Designing an antibody Fv against a cyanobacterial DUF86 protein

The target, a DUF86 domain-containing protein from Cyanophyceae: MNRTKYQSIESKIQLILKCLTRLQQFSQISLENYLEDFDQQLIAERLLQVLVEAASDINSDLLVELYQDTPETYFDSFIKAGRRGVINLALAEQLAQAAGMRNRLVHQYDEIDHRIVFAAIPMAVNQFSQYVQAINLYLNRLDESREPGT

The starting antibody: VH: QVQLQESGPGLVKPSETLSVTCTVSGGSISDLKYGWGWIRQPPGKGLEWIGSIINPVVTDYNPSLKSRVTISVDTSKNQFSLKLSSVTAADTAVYYCARTGPFTLGGDSVLFGNYFAHWGQGTLVTVSS VL: DIQMTQSPSTLSASVGDSVTITCRASQSINSKLAWYQQKPGKAPKLLIYKASNLQSGVPSRFSGSGSGTEFTLTISSLQPDDFATYYCQQHLDYPLTFGQGTKLEIK

The two are predicted to dock like this:
């Protein structure tokens, strides 16, 4: 994998970490305050959307570069990442379900249950933190396996 | 240049919680290029990794300690802390905080090097009945 | 867990000698090995990462080599300041693990 591809993936991981840091601040906010604060609702929804998109882009970059395997959807990108051992299968299944939530946020915004979104915040923080860890370990192992003459 | 300094109680009674804080200067605990770790060394013995954190949410703990360990960050004070619950005499050690090598393509080519480039001076914590 | 074993446990040498310390991993760690120097009462100091990369500010008489399961730290032309304890550490996977240490003593 070339240097430009590594730089793209690292930028997306830094974006994920930035989103996670901001989402963690919602642990200081009650459900009642969240339901009364339209700006916080929009912030949470956009951050959750960006998490899924950035992680799916990392999956696609790795799958295309290493396996010539182009995912068709965000959901598919997580499933294939699990099958290729980029992330473990259980985590892959959990994150694929997050793609379903992203689709509802984008396509069904006038039907959003804000209680469900608020409950999803701590789950997303936990799952995408595990994702960052898994990608970091995968790239750490991959870096050595790309040595010339191996 | 980054500098790390540990502060802690020196003496902790068995079954209580050991707490050590690392104050970071010359750099930011919020710098996403780095991880922050705790390592301990019992007197006259080798080094043991306790755990690491990427601020504020990505944590990794040694499985041997995971049920008793918490690492947390206070960004307003530029600090990260270790709590180890239910201590015994086996937890007597010098406790070090450290910063990892950087996540950068210009350097080590991996997100977090998982090696420790900058260390505090260490603080001895004795667990005594 | 990846177990790290150093040899020898103690090594005696004179100023001006060249010495080699060995670190063995219980499974392949690719090139993800670090070396640290520690003097009594002081924190460890990073010397080498990724098996052979010299940390900034470390004298060029320190060098590292190896991959897979076998690694060496070589110190050429020993100086008085080099008598210390040396630790290896694998940085491939969690938990991060250290070797038991090698004490380099003046002969």
């Amino acid at each position: 994998m070339n240097r430009t591809k590594y730089q793209s993936i690292e930028s997306k991981i830094q974006l994920i970490l930035k989103c996670l840091t901001r989402l963690q601040q919602f642990s200081q906010i009650s459900l009642e305050n969240y339901l009364e604060d339209f700006d916080q609702q929009l912030i949470a929804e956009r951050l959750l959307q960006v998490l899924v998109e950035a992680a799916s882009d990392i999956n696609s970059d790795l799958l295309v570069e290493l396996y010539q395997d182009t995912p068709e959807t965000y959901f598919d990108s997580f499933i294939k990442a699990g099958r290729r051992g980029v992330i473990n299968l259980a985590l892959a299944e959990q994150l694929a379900q997050a793609a379903g939530m992203r689709n509802r946020l984008v396509h069904q915004y006038d039907e959003i249950d804000h209680r469900i979104v608020f409950a999803a915040i701590p789950m997303a923080v936990n799952q995408f933190s595990q994702y960052v860890q898994a990608i970091n370990l995968y790239l750490n192992r991959l870096d050595e396996s790309r040595e010339p003459g191996t | 240049q980054v500098q790390l300094q540990e502060s802690g109680p020196g003496l902790v009674k068995p079954s209580e919680t050991l707490s050590v804080t690392c104050t970071v200067s010359g750099g930011s605990i919020s710098d996403l290029k780095y991880g922050w770790g705790w390592i301990r060394q019992p007197p006259g013995k080798g080094l043991e990794w306790i755990g690491s954190i990427i601020n504020p949410v990505v944590t990794d703990y040694n499985p041997s300690l995971k049920s008793r360990v918490t690492i947390s960050v206070d960004t307003s004070k530029n600090q990260f802390s270790l709590k180890l619950s239910s201590v015994t005499a086996a937890d007597t050690a010098v406790y070090y905080c450290a910063r990892t090598g950087p996540f950068t393509l210009g350097g080590d080519s991996v997100l977090f090097g998982n090696y420790f480039a900058h260390w505090g001076q260490g603080t001895l914590v004795t667990v005594s009945s | 867990d990846i177990q790290m074993t150093q040899s020898p446990s103690t090594l005696s040498a004179s100023v001006g000698d060249s010495v080699t310390i060995t670190c063995r991993a219980s499974q392949s760690i690719n090139s993800k090995l670090a070396w640290y120097q520690q003097k009594p009462g002081k924190a460890p100091k990073l010397l080498i990462y990724k098996a052979s990369n010299l940390q900034s500010g470390v004298p060029s008489r320190f060098s590292g080599s190896g991959s897979g399961t076998e690694f060496t730290l070589t110190i050429s032309s020993l100086q008085p300041d080099d008598f210390a304890t040396y630790y290896c550490q694998q940085h491939l996977d969690y938990p991060l693990t250290f070797g038991q240490g090698t004490k380099l003593e003046i002969k």

The site is mostly helical. Heavy-chain (HC) CDR-H2 lies against target L17, L20, T21, Q24, S129 and Q133, while CDR-H3 reaches from Y6, E10 and I13 across to N136 and L139. The light chain (LC) meets L137, N140, R141 and D143. Antibody residues are marked HC or LC and numbered sequentially along each chain; unmarked residues are the target's. All structures and outcomes here are model predictions, and experiments might show otherwise.

Design 1. The swap HC D108V, in CDR-H3, is predicted to stabilize the complex relative to the start. The aspartate only grazes D143, whereas valine packs against R3, Y6 and Q7. HC F103 also shifts from E10 and Q14 to L139, N140 and D143. Removing a negative charge near acidic target residues probably helps the loop settle. This becomes the running best.

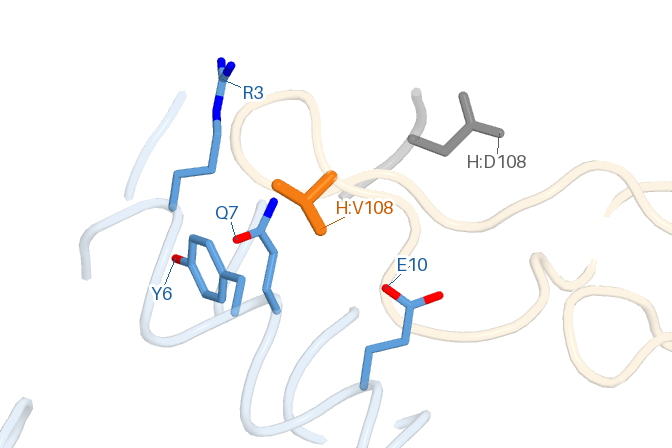
HC D108V near R3, Y6, Q7 and E10, with the old binder overlaid on the new pose, the old side chain gray, the new one orange and target residues blue. Each close-up shows one of several predicted models, with close polar atoms joined by dashes; some don't hold up in repeat predictions, and the text doesn't count them.

Design 2. Together, the CDR-H3 swaps HC L105F and HC V108G leave predicted affinity about the same. Phenylalanine keeps the leucine's contacts with Y6 and D143 and trades L139 for L142, while glycine gives up the valine's packing. The larger ring may offset that loss, or valine may matter less than the absence of aspartate. Neither swap is kept.

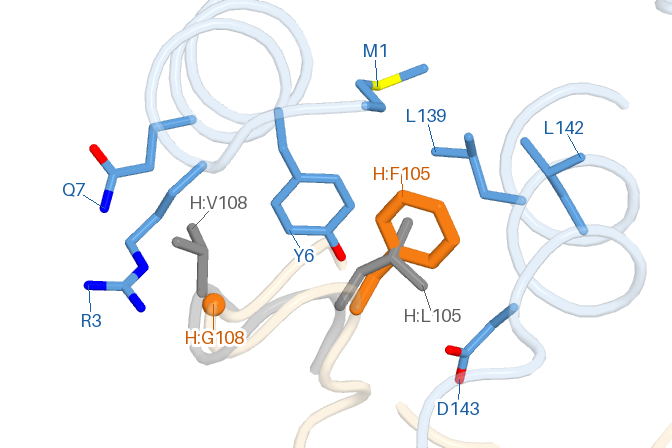
HC L105F and HC V108G among R3, Y6, Q7, L139, L142 and D143.

Design 3. HC D60E, in CDR-H2, makes little difference to predicted binding. The longer glutamate packs against Q133, which aspartate only brushes, but extra reach with the same charge seems to add little. The running best stands.

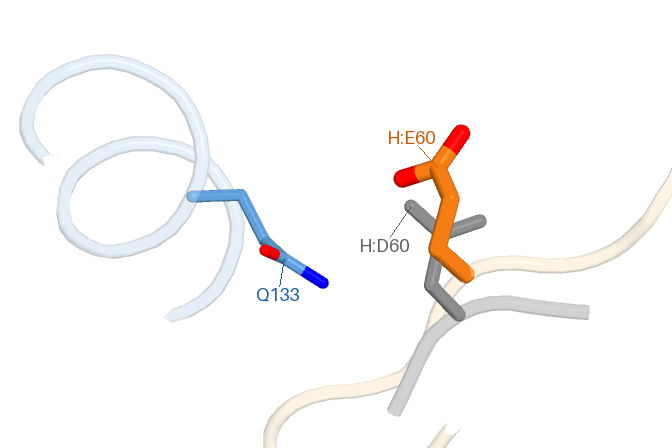
HC D60E beside Q133.

Design 4. Pairing HC D60N with HC F103L gives a better predicted binder. Asparagine, whose amide can both donate and accept, hydrogen-bonds to Q133. Leucine retains the ring's packing on L139 and N140 but leaves D143. Elsewhere, the HC V57 backbone bonds to S129 and HC V110 meets E10, while HC P56 releases T21. Either swap could be responsible, and both enter the running best.

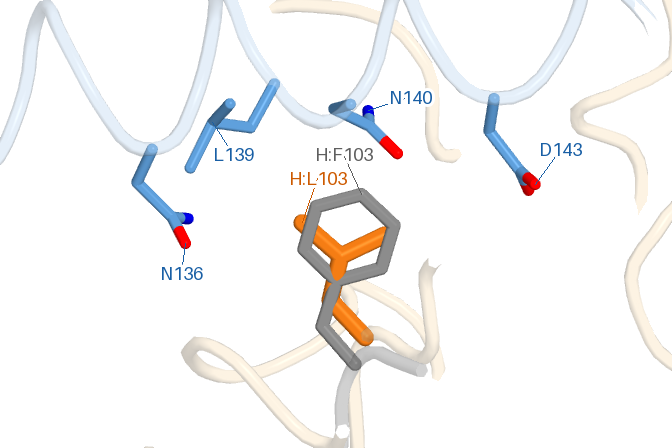
HC F103L near N136, L139, N140 and D143.

Design 5. With LC N30G, in CDR-L1, predicted affinity holds steady. Asparagine packs against E144, in a target loop, and glycine scarcely reaches it. This peripheral contact appears dispensable, and the swap is not carried forward.

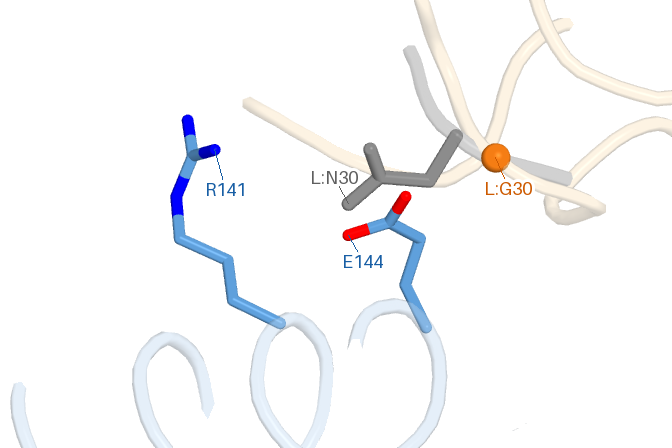
LC N30G near R141 and E144.

Design 6. HC G106Y, in CDR-H3, is predicted neither to boost nor to diminish binding appreciably. Glycine skims R3 and Y6; tyrosine packs against N2, Y6 and E144, with backbone hydrogen bonds to R3 and E144. However, HC L32 loses Q14 and LC N30 loses E144. Gains near the target's possibly flexible ends may be worth little, and glycine stays.

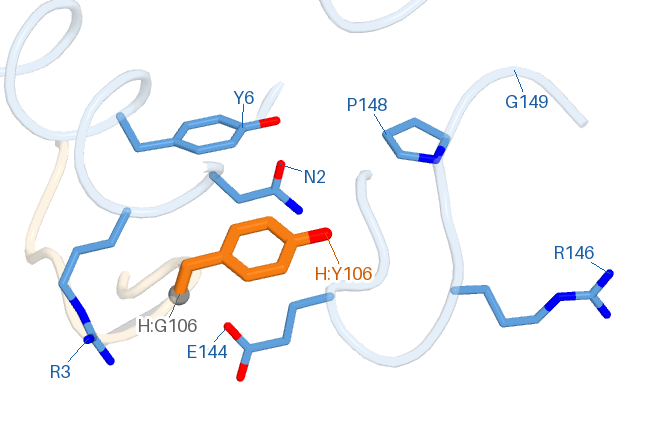
HC G106Y with N2, R3, Y6, E144 and R146.

Design 7. The CDR-H3 swap HC N114Y leaves the predicted stability of the complex essentially unchanged. Asparagine sits just at the edge of N136, L137 and N140, whereas tyrosine hydrogen-bonds to N136 and packs against the other two. HC V108 meanwhile loses Y6 and Q7, so the ring may gain its place at the expense of the rest of the loop. The swap is set aside.

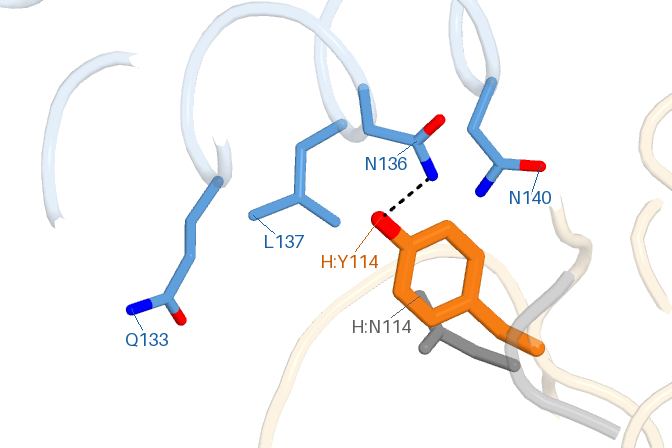
HC N114Y facing Q133, N136, L137 and N140.

Design 8. Predicted affinity decreases sharply with HC V108D, which restores the starting residue. Valine's packing on R3, Y6 and Q7 disappears, and aspartate finds no lasting partner. HC L105 also loses L139, and HC V110 loses Y6. Since glycine is tolerated here alongside HC L105F, the likely trouble is a charge that unsettles the loop, beyond the lost packing alone. Valine remains.

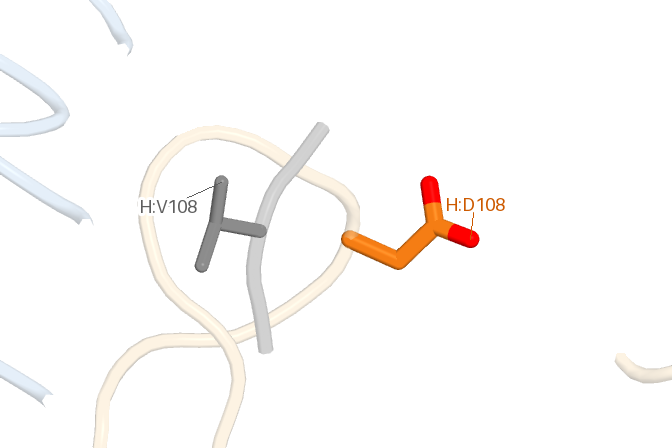
HC V108D, with the old binder overlaid on the new pose and no target residue near enough to draw.

Design 9. HC N55F, in CDR-H2, yields a comparable predicted binder. Asparagine packs against L17 and hydrogen-bonds to T21; phenylalanine cannot make that bond and only grazes both. HC V57 loses L20 and its bond to S129, and HC V110 loses Y6. The contacts do not explain why these losses cost so little. The running best is unchanged.

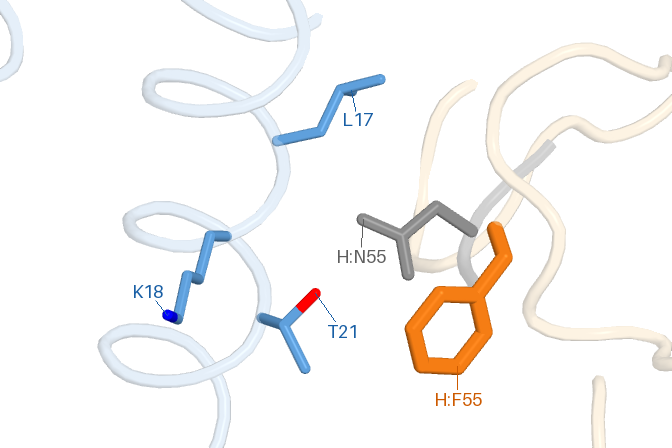
HC N55F beside L17, K18 and T21.

Design 10. Predicted binding is much the same after LC S31K, in CDR-L1. Serine's hydrogen bond to E144 gives way to lysine packing, and HC P56 regains T21. No salt bridge appears despite the opposite charges, perhaps because this edge is exposed to water. Serine is retained.

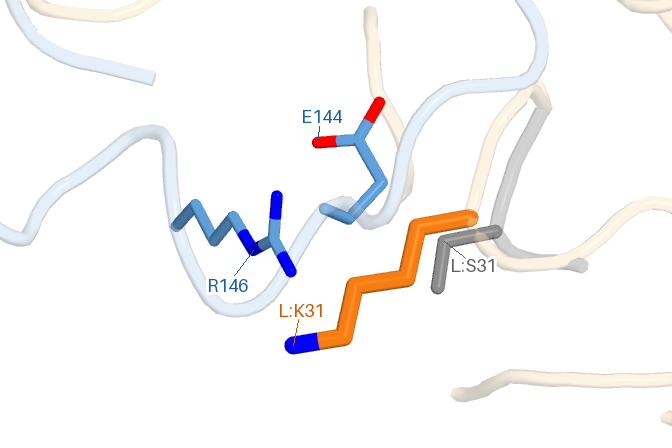
LC S31K near E144 and R146.

Design 11. HC L111K in CDR-H3, combined with LC Y94A in CDR-L3, is predicted to destabilize the complex severely. Lysine keeps the leucine's contact with N136 but loses I13, and alanine is too short to replace tyrosine against L137. The backbone bonds from HC F112 to N136 and HC V57 to S129 also vanish. Both swaps remove packing on nonpolar residues, a plausible cause, though their shares cannot be separated. Both are discarded.

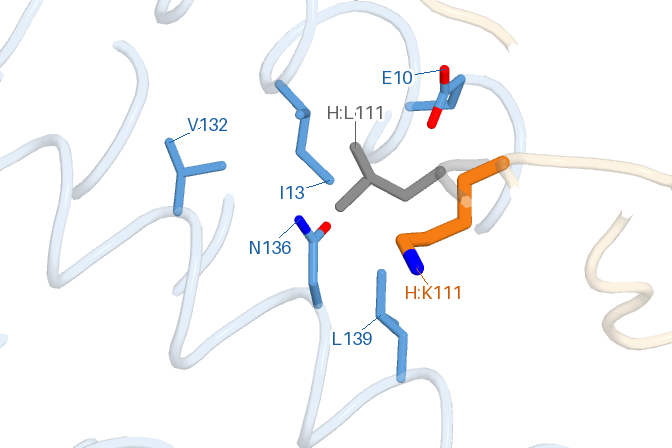
HC L111K among E10, I13, V132, N136 and L139.

Design 12. HC V110H, in CDR-H3, is a poorer predicted binder. Valine packs against Y6, E10 and L139. Histidine hydrogen-bonds to E10 but abandons the other two, while HC V108 loses Y6 and HC L111 loses N136. A bulkier polar ring apparently fits badly where a compact nonpolar group bridges the helices, so valine stays.

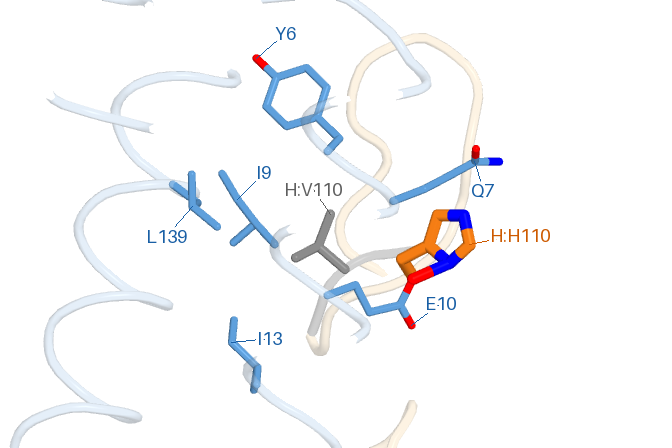
HC V110H among Y6, Q7, I9, E10, I13 and L139.

Design 13. With HC N114L, predicted affinity increases. Leucine, like asparagine, only brushes N136, L137 and N140, and the contact gained is a distant one, HC I54 against L17. Direct contacts therefore do not explain the result. A midsized nonpolar residue may support the loop without the displacement seen with tyrosine. This is the new running best.

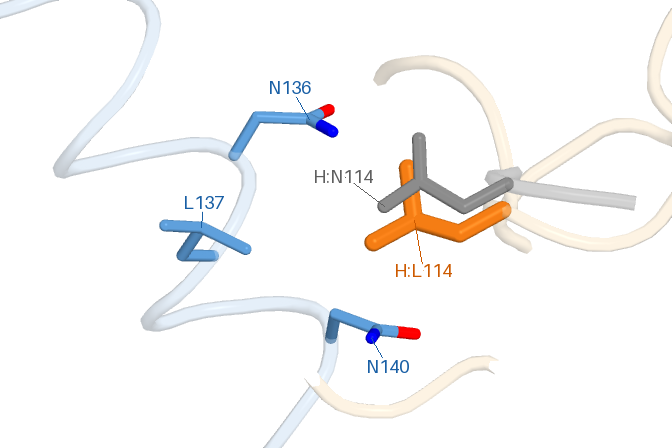
HC N114L near N136, L137 and N140.

Design 14. The conservative pair HC V58I, in CDR-H2, and HC S109T, in CDR-H3, has no clear effect on predicted binding. Isoleucine keeps valine's packing on S129 and V132 but loses Q133, and HC I54 leaves L17. Threonine, like serine, just skims E10. The added methyl groups seem to find nothing useful to fill, and neither swap is adopted.

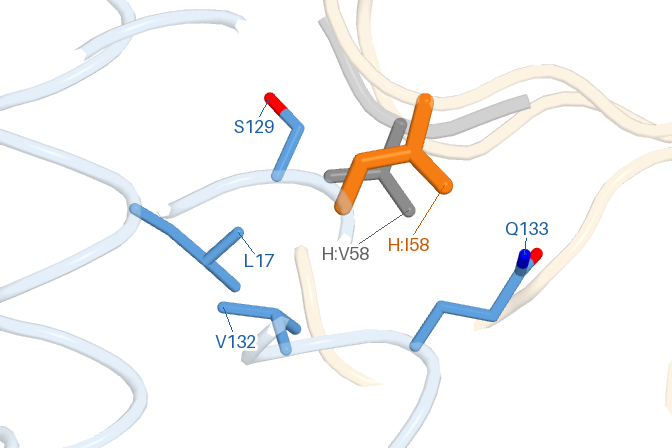
HC V58I near L17, S129, V132 and Q133.

Design 15. LC N30G, now made in the current running best, again leaves predicted affinity level. Here asparagine merely grazes R141, and glycine has no persistent contact, so there is little to lose. Asparagine stays.

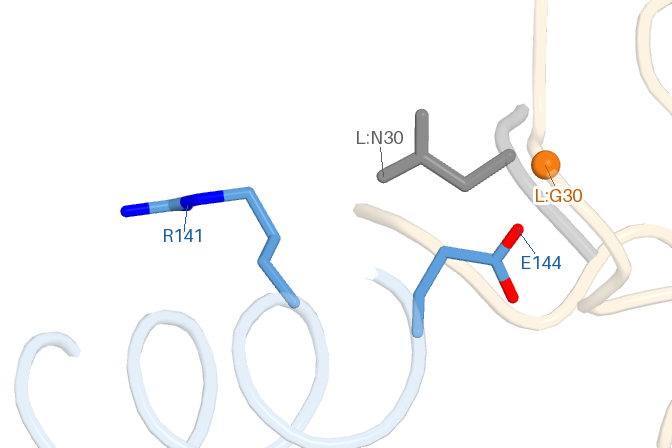
LC N30G beside R141 and E144.

The best overall is design 13, a far better predicted binder than the start, with a confidently modelled interface. It carries HC D60N, HC F103L, HC D108V and HC N114L.

Its sequence: VH: QVQLQESGPGLVKPSETLSVTCTVSGGSISDLKYGWGWIRQPPGKGLEWIGSIINPVVTNYNPSLKSRVTISVDTSKNQFSLKLSSVTAADTAVYYCARTGPLTLGGVSVLFGLYFAHWGQGTLVTVSS VL: DIQMTQSPSTLSASVGDSVTITCRASQSINSKLAWYQQKPGKAPKLLIYKASNLQSGVPSRFSGSGSGTEFTLTISSLQPDDFATYYCQQHLDYPLTFGQGTKLEIK

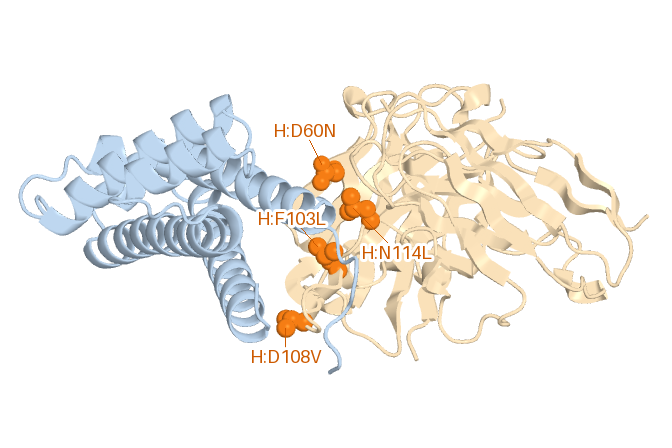
The final complex, with the target pale blue, the binder pale orange and side chains that differ from the start as orange spheres.

Against this target, the predictions favor a largely nonpolar CDR-H3 spanning Y6, I13, N136 and L139. They prefer compact valines at HC 108 and HC 110 and leucine at HC 114. They also support keeping HC L111 against I13 and LC Y94 against L137, and adopting HC N60 with HC L103, although each pair is tested only jointly. Polar anchoring comes from the HC F112 backbone at N136, from LC K32 and the CDR-L3 backbone at N140, and from a salt bridge between LC D93 and R141. HC I54, HC V57 and HC V58 cover L17, L20 and V132 with aliphatic side chains.

The predictions disfavor aspartate at HC 108, histidine at HC 110, and lysine at HC 111 combined with alanine at LC 94. Added bulk at HC 106 and changes around E144 bring no clear predicted benefit, and a new hydrogen bond appears to be a poor trade when it displaces nonpolar packing.